# Swap by swap: a nanobody against a Hot_dog superfamily protein

The target is a Hot_dog superfamily protein from Campylobacterota.

Target sequence: MILNHLYTLTCKEGARFCVRLSDASHPIFQAHFPTNPILPGFILLDLSAEILGIEIVKIQKAKFLKNITPLSVLWFDTQTHEKTLKIRVTQNEQKVAELTYEKR

Starting nanobody, numbered sequentially along the chain: QVQLQESGGGLVQAGGSLRLSCTTSGRTFFIYEMSWFRQAPGEEREFVGAIRLTIDSTYYADSVKGRFTISRDNAKNTFYLQMNSLKTEDTAVYYCAAVAFSEGGYDEEYPRYWGQGTQVTVSS

Predicted complex (target, then binder):
């Protein structure tokens, strides 16, 4: 599983949670990229779905605003309306991603 | 950029089967998801199914669940849509699409790369 050991859930309160990412030794960072480790932004979709215990059935939007590096602390603010989940991801109170997907 | 090419479309009788192929080429370092869509004349493009490569999982629209199966052959950089028990309502141009990106940073919205489409016609 690509998500194994990638993050630690540090806080979860209602529709909001926080994670800390692994260091650069994680396989995803080694592959992407060896001299400039950056989290592939789409991994945030799977990461959030795992934490929330949901299954993604359709990606509607994924916008990535800043590169995300090892050891980053990320906040996820989620909003659910019927089957649609909207997530705003921030680091140091700055938006780094916006995600919208449908869940099962 | 990743380039996608569909093949395998054609005319088939209702109740029959057809397998579509989507071959990937070009420069890509990370493919997150490969998906199939379809569009009948005068209709909006409709999601058919996808394979999420990061978790190696497939999922399908309710209208095709149990009849259509997505698979891949990594050695050939090819994904397949196996369509069984075809109905006249399945008549459409079928597109493959990829959620992927290449080396380097990005500040762009959700990029999904599309093939040119292949026609599937199901006769009664």
């Amino acid at each position: 599983m690509i998500l194994n050991h990638l993050y630690t859930l540090t806080c979860k309160e209602g529709a909001r949670f926080c994670v800390r990412l692994s260091d650069a030794s994680h396989p995803i960072f080694q592959a992407h990229f060896p001299t400039n480790p950056i989290l592939p932004g789409f991994i945030l979709l799977d990461l959030s779905a795992e934490i929330l215990g949901i299954e993604i059935v359709k990606i509607q939007k994924a916008k990535f605003l800043k590169n995300i590096t090892p050891l980053s602390v990320l906040w996820f603010d989620t909003q659910t309306h019927e089957k649609t989940l909207k997530i705003r991801v921030t680091q140091n109170e700055q938006k780094v991603a916006e995600l919208t997907y449908e869940k099962r | 950029q990743v380039q996608l090419q569909e093949s395998g479309g054609g005319l088939v009788q209702a109740g029959g089967s057809l397998r579509l192929s989507c071959t990937t080429s070009g420069r890509t370092f990370f493919i997150y998801e490969m998906s199939w869509f379809r569009q009948a004349p005068g209709e909006e493009r409709e999601f058919v199914g996808a394979i999420r490569l990061t978790i190696d999982s497939t999922y399908y629209a309710d209208s095709v669940k149990g009849r259509f199966t997505i698979s891949r052959d990594n050695a050939k950089n090819t994904f397949y849509l196996q369509m069984n028990s075809l109905k006249t309502e399945d008549t459409a141009v079928y597109y493959c699409a990829a959620v992927a990106f290449s080396e380097g940073g990005y500040d762009e919205e959700y990029p999904r790369y599309w093939g040119q489409g292949t026609q599937v016609t199901v006769s009664s």

All structures and outcomes here come from computational prediction, and none has been checked by experiment.

## Candidate 1: glycine 104 to proline, tyrosine 106 to valine, aspartate 107 to alanine

With these CDR3 swaps, the nanobody is predicted to bind worse than the starting design, which remains the current lead. Originally, Tyr106 rests on the target's Phe64, Asp107 grazes it, and Gly104 has no steady partner. The variant cannot be placed reliably, so the cause is uncertain. Losing the aromatic ring or stiffening the loop with proline could each contribute.

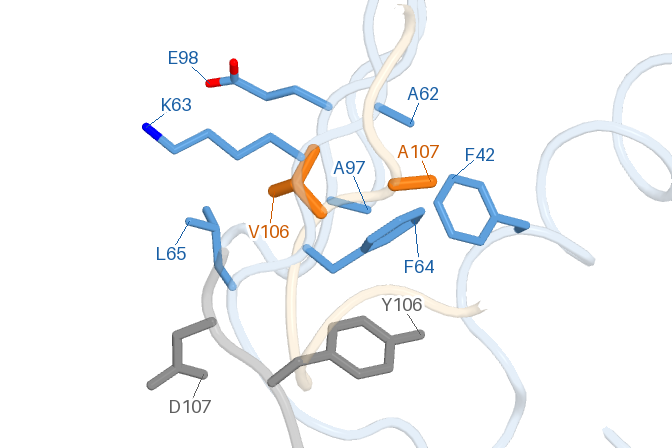
Tyrosine 106 to valine and aspartate 107 to alanine are overlaid on the earlier pose near target Ala62, Lys63 and Phe64, with old side chains gray, new ones orange and target residues blue. Here and below, any dashes link polar atoms that lie close in one sampled model; a bond that most other predictions lack is treated as absent in the text.

## Candidate 2: arginine 52 to serine, threonine 54 to valine

Predicted affinity decreases with this CDR2 pair, and it is dropped. Both original residues engage the target's Asp46, Arg52 through a salt bridge and Thr54 through a hydrogen bond. Arg52 also lies against target Ile56. No dependable pose emerges, but serine lacks the charge and valine the hydroxyl, so the acid probably loses polar partners.

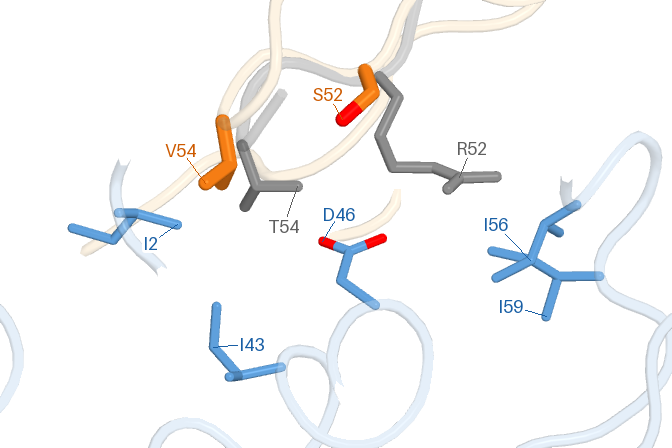
Arginine 52 to serine and threonine 54 to valine are overlaid on the earlier pose near target Ile43, Asp46 and Ile56.

## Candidate 3: tyrosine 32 to tryptophan, leucine 53 to threonine, arginine 112 to tyrosine

The calculation favors this set, which becomes the current lead. In CDR1, Trp32 keeps the tyrosine's contacts with target Phe42, Leu45, Asp46 and Ile59, including the hydrogen bond to Asp46, and also reaches Ile56. An indole suits this greasy patch beside an acid, offering a broad ring with a hydrogen bond donor. Neither Thr53 in CDR2 nor Tyr112 in CDR3 makes steady contact in this model.

The pose also shifts. The binder's Phe30 leaves target Ile28, Pro40 and Ile43 for Phe42, Thr54 also meets Phe42, and Arg52 bonds to the backbone of target Ile56. Trp32 is a plausible contributor, but its effect is not isolated.

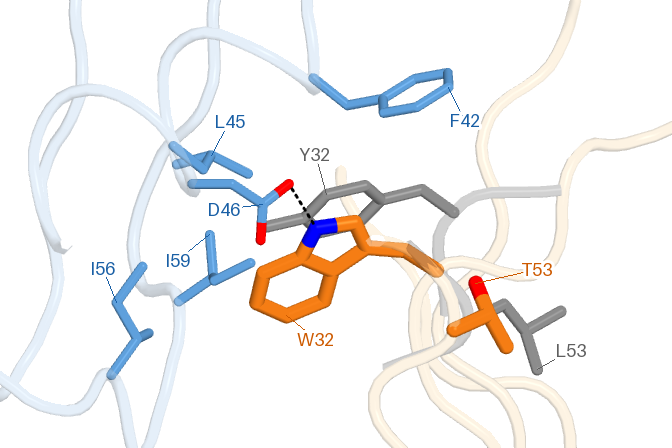
Tyrosine 32 to tryptophan and leucine 53 to threonine are shown with target Phe42, Leu45, Asp46, Ile56 and Ile59.

## Candidate 4: glutamate 103 to valine, tyrosine 110 to valine

These CDR3 valines leave predicted affinity about the same and are not kept. Glu103 only brushes the target's Phe33, whereas Val103 settles against it and makes a backbone hydrogen bond to target His32. Position 110 trades a glancing contact with target Ile59 for one with Ala62. The added contacts bring no evident net gain.

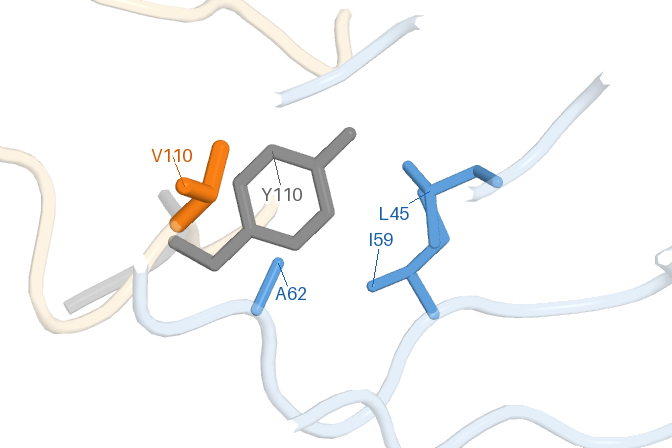
Tyrosine 110 to valine is shown with target Leu45, Ile59 and Ala62.

## Candidate 5: phenylalanine 30 to proline, arginine 52 to lysine, tyrosine 106 to aspartate

This combination, spanning all three CDRs, is strongly disfavored by the calculation. In the current lead, Phe30 leans on target Phe42 and Arg52 bonds to the backbone of target Ile56. Tyr106 lies along target Phe64, Leu65 and Lys66 and hydrogen-bonds to Asn67. The variant has no reliable pose. Removing two contacting rings is a likely cost, though no single swap can be blamed.

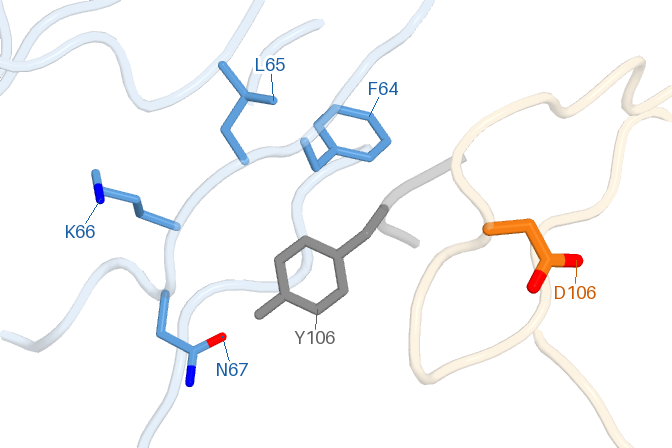
Tyrosine 106 to aspartate is overlaid on the earlier pose beside target Phe64, Leu65, Lys66 and Asn67.

## Candidate 6: phenylalanine 101 to serine, glutamate 108 to tyrosine

Predicted affinity falls sharply with these CDR3 swaps, so the current lead stands. Phe101 sits among the target's Phe42, Leu45, Ala62 and Phe64, spanning helix and strand, while Glu108 forms a salt bridge with target Lys63. The new complex is too uncertain to read, but a small polar serine would be expected to fill that hydrophobic site poorly, and tyrosine cannot keep the charge pair.

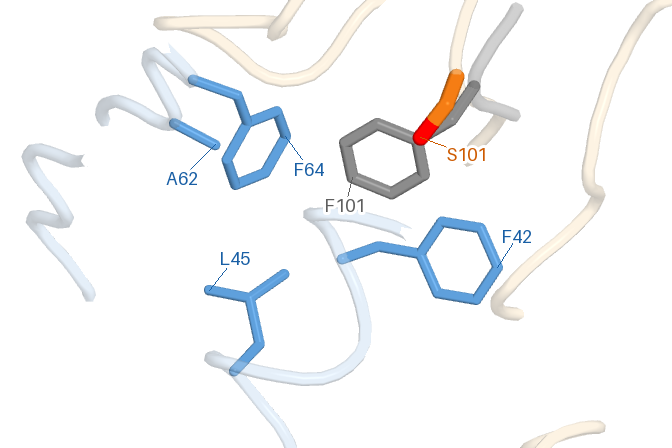
Phenylalanine 101 to serine is overlaid on the earlier pose among target Phe42, Leu45, Ala62 and Phe64.

## Candidate 7: glycine 105 to valine, tyrosine 106 to glutamine

This CDR3 variant is predicted to bind better and becomes the current lead. Gly105 hardly reaches the target's Phe64, whereas Val105 rests on neighboring Leu65. Gln106 gives up the tyrosine's contacts with target Leu65, Lys66 and Asn67, but stays against Phe64 and forms a main-chain hydrogen bond with it. Valine favors extended backbones, so it may help the loop line up with the target's strand.

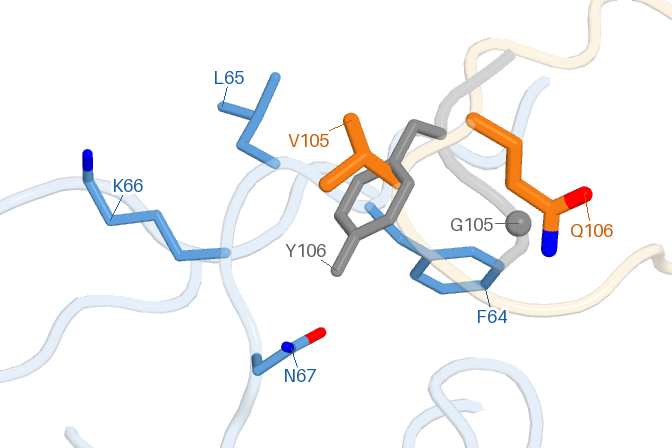
Glycine 105 to valine and tyrosine 106 to glutamine are shown with target Phe64, Leu65, Lys66 and Asn67.

## Candidate 8: glutamine 106 to leucine, tyrosine 110 to lysine

Together these CDR3 swaps are predicted to be harmful, and neither is kept. In the current lead, Gln106 pairs backbones with target Phe64, and Tyr110 does so with target Gln60 while lying against Lys58. Both replacements merely skim the strand, and Val105 loses target Leu65. Side-chain changes can thus undo backbone bonds. Lysine may also be unwelcome beside an already lysine-rich strand.

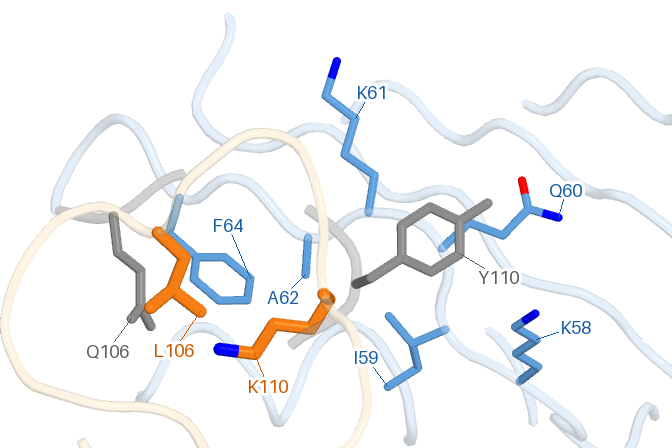
Glutamine 106 to leucine and tyrosine 110 to lysine are shown with target Lys58, Gln60, Ala62 and Phe64.

## Candidate 9: aspartate 107 to tyrosine, tyrosine 112 to tryptophan

The nanobody carrying these CDR3 swaps is predicted to bind far worse. In the current lead, Asp107 forms a salt bridge with target Lys63. Tyr112 by now lies against target Lys58 and Ile59 and bonds to the latter's backbone. With no trustworthy pose for the variant, lost charge pairing and excess bulk both remain possible explanations.

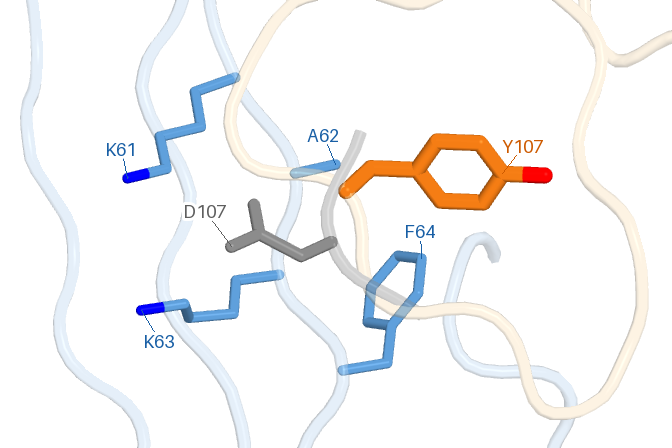
Aspartate 107 to tyrosine is overlaid on the earlier pose near target Lys61, Ala62, Lys63 and Phe64.

## Candidate 10: glutamine 106 to tyrosine

Predicted affinity increases when tyrosine returns to position 106, making this the current lead. Tyr106 keeps the main-chain bond to the target's Phe64 and contacts Ala62 as well, although Val105 slips off target Leu65. The ring probably covers this nonpolar surface better than glutamine does.

This design differs from candidate 3 only by glycine 105 to valine, so the valine is itself predicted to help, perhaps by shaping the loop.

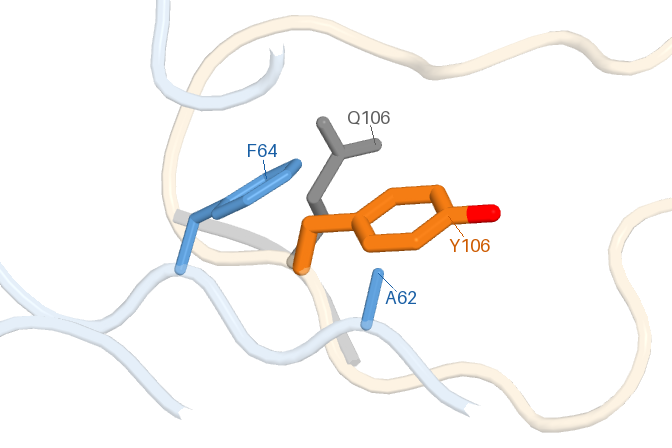
Glutamine 106 to tyrosine is shown with target Ala62 and Phe64.

## Candidate 11: threonine 54 to tryptophan, proline 111 to tyrosine

The calculation heavily disfavors this pair. Thr54 fits against target Phe42, Ile43 and Asp46 and hydrogen-bonds to the acid. Trp54 loses that bond and extends to target Ile28 and Pro40, while Tyr111 loses the proline's contact with target Ile59. The pose shifts, and the binder's Tyr106 leaves target Ala62 and Phe64 for Leu65. The added bulk seems to push CDR3 out of alignment.

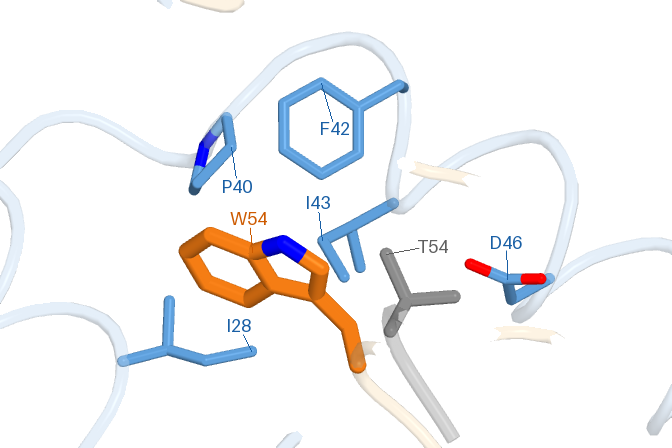
Threonine 54 to tryptophan is shown with target Ile28, Pro40, Phe42, Ile43 and Asp46.

## Candidate 12: tryptophan 32 to arginine

This single CDR1 swap causes a large decrease in predicted affinity, so Trp32 stays. The variant cannot be positioned with confidence. Arginine could in principle pair with target Asp46, but a flexible, charged chain is probably a poor substitute for a ring nestled among the target's Phe42, Leu45, Ile56 and Ile59.

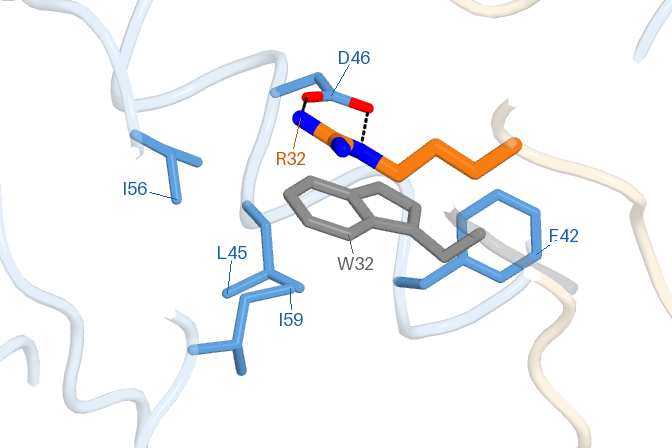
Tryptophan 32 to arginine is shown with target Phe42, Leu45, Asp46, Ile56 and Ile59.

## Candidate 13: threonine 54 to leucine, valine 105 to serine, glutamate 108 to tyrosine

This trio is predicted to bind worse and is set aside. Leu54 adds contact with target Ile2 but cannot hydrogen-bond to Asp46, and the binder's Arg52 switches from the Ile56 backbone to that acid. Ser105 has no steady partner. Tyr108 keeps the glutamate's main-chain bond to target Ala62 and covers Ala62 and Phe64, while the binder's Phe101 and Tyr106 lose Ala62. The new contacts may simply displace better ones.

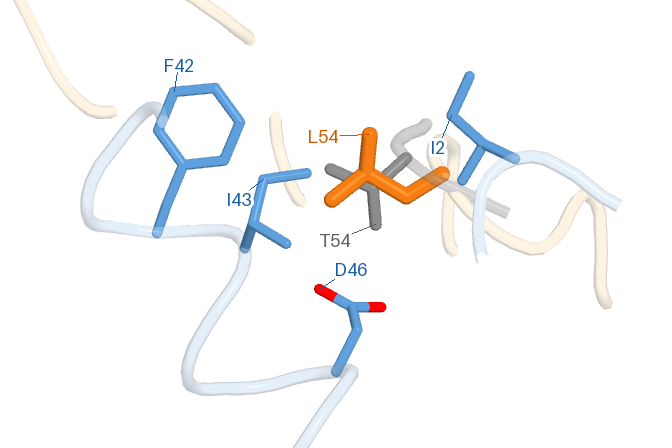
Threonine 54 to leucine is shown with target Ile2, Phe42, Ile43 and Asp46.

## Candidate 14: threonine 54 to isoleucine, valine 105 to glycine

These swaps are predicted to be very harmful. Ile54 touches the same target residues as threonine but lacks the hydrogen bond to Asp46. Gly105, like valine, only grazes the target, yet its neighbors lose interactions: Glu103 its bond to target His32, Tyr106 its contact with Ala62, and Asp107 its salt bridge with Lys61. Both the missing hydroxyl and a looser loop could matter.

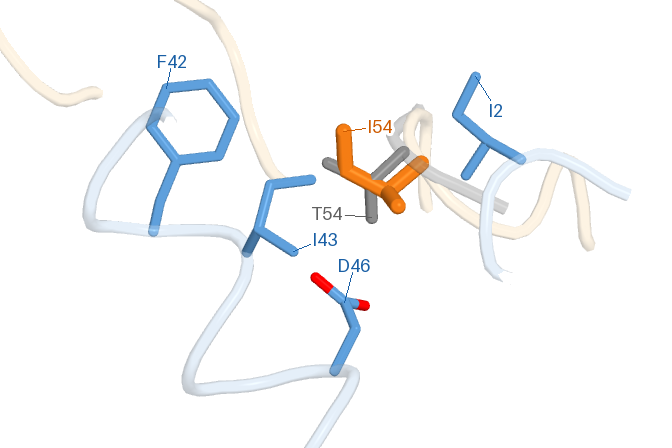
Threonine 54 to isoleucine is shown with target Ile2, Phe42, Ile43 and Asp46.

## Candidate 15: phenylalanine 29 to valine, glutamate 108 to serine, tyrosine 112 to aspartate

Predicted affinity drops steeply with this set. Position 29 in CDR1 has no steady target contact either way, and Ser108 preserves the main-chain bond to target Ala62. The clearest change is at Asp112, which only skims target Lys58 and Ile59 and loses the tyrosine's hydrogen bond. Tyr106 also loses target Ala62, and Asp107 its bridge to Lys61, suggesting a wider loosening of CDR3.

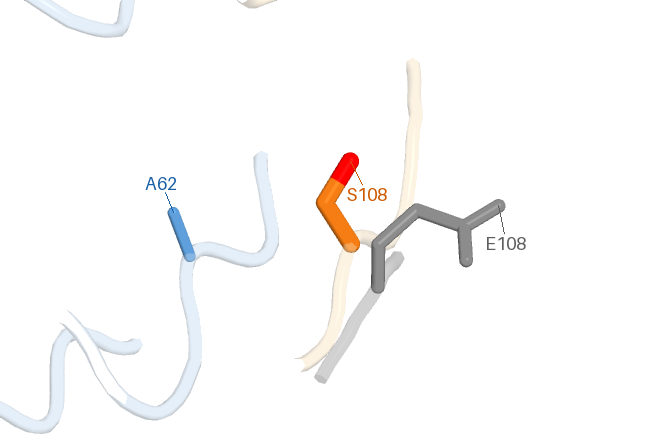
Glutamate 108 to serine is shown with target Ala62.

## Candidate 16: threonine 54 to isoleucine, valine 99 to isoleucine

With both isoleucines, the design is predicted to bind much worse. Ile54 gains target Ile2, and in CDR3 both Ile99 and Phe101 settle against target Ile59. However, position 54 no longer bonds to target Asp46, Tyr106 loses Ala62, Tyr110 loses Lys58, and Asp107 loses its bridge to Lys61. Extra hydrophobic contact apparently does not make up for these losses.

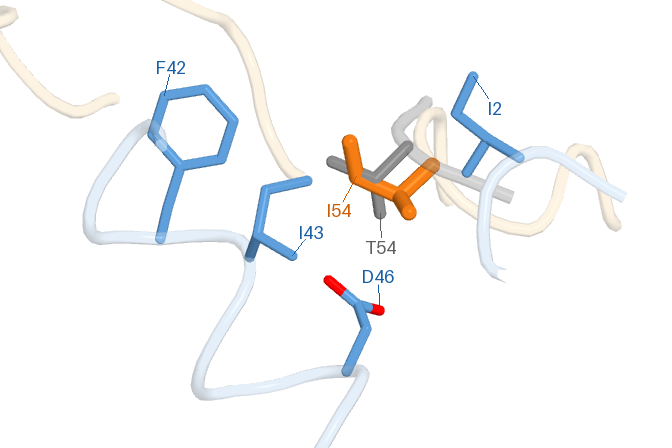
Threonine 54 to isoleucine is shown beside target Ile2, Phe42, Ile43 and Asp46.

## Candidate 17: tyrosine 110 to phenylalanine, tyrosine 112 to glutamate

This CDR3 pair is strongly disfavored by the calculation. The tyrosines together cover target Lys58, Ile59 and Gln60 and bond to the backbone there, while neither replacement holds a steady contact. Losses spread as far as Thr54, which leaves target Ile43. As in candidate 15, an acid replaces Tyr112, making that swap a suspect, but neither candidate tests it alone.

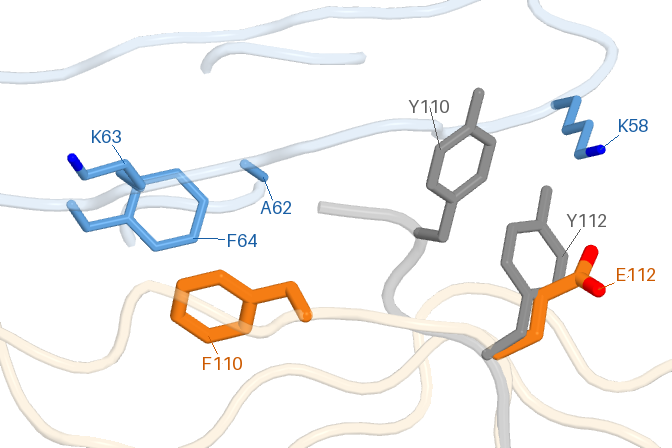
Tyrosine 110 to phenylalanine and tyrosine 112 to glutamate are shown with the old binder laid onto the new pose, alongside target Lys58, Ala62, Lys63 and Phe64.

## Candidate 18: glutamate 109 to histidine

Histidine at this CDR3 position lowers predicted affinity and is not kept. It rests against the target's Lys61 as glutamate does, but the binder's Asp107 loses its salt bridge to that lysine. Glu109 may supply negative charge that helps hold Lys61 in place, even without forming a salt bridge itself.

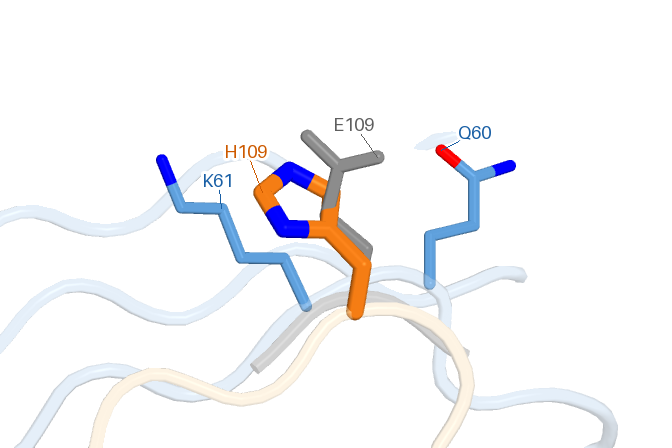
Glutamate 109 to histidine is shown with target Gln60 and Lys61.

## The final design and what the predictions favor

The best design is candidate 10, which has a confidently modelled interface and is predicted to bind far better than the start. It carries tyrosine 32 to tryptophan, leucine 53 to threonine, glycine 105 to valine and arginine 112 to tyrosine.

Final sequence: QVQLQESGGGLVQAGGSLRLSCTTSGRTFFIWEMSWFRQAPGEEREFVGAIRTTIDSTYYADSVKGRFTISRDNAKNTFYLQMNSLKTEDTAVYYCAAVAFSEGVYDEEYPYYWGQGTQVTVSS

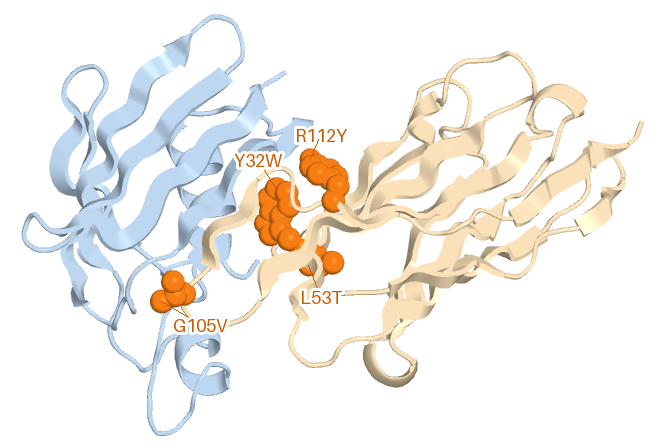
The final complex is shown with the target pale blue, the binder pale orange and side chains that differ from the start as orange spheres.

The predictions favor aromatic cover of the target's hydrophobic patch around Phe42 and Leu45, supplied by the binder's Trp32 and Phe101 with Phe30 alongside. They also favor hydrogen bond donors for target Asp46, here Trp32 and the small Thr54. Every candidate that replaces Thr54 with a more hydrophobic residue fares worse, although each carries other swaps too.

Along the target strand from Lys58 to Phe64, the models favor a CDR3 that pairs backbones through positions 106, 108 and 110. The preferred loop has valine at 105, tyrosines at 106, 110 and 112 lying against the strand, and acids at 107 and 109 facing the target's lysines.

The changes to avoid, by these predictions, are charged or small polar residues in place of the central rings, greasy bulk at position 54, and removal of the acids near target Lys61 and Lys63.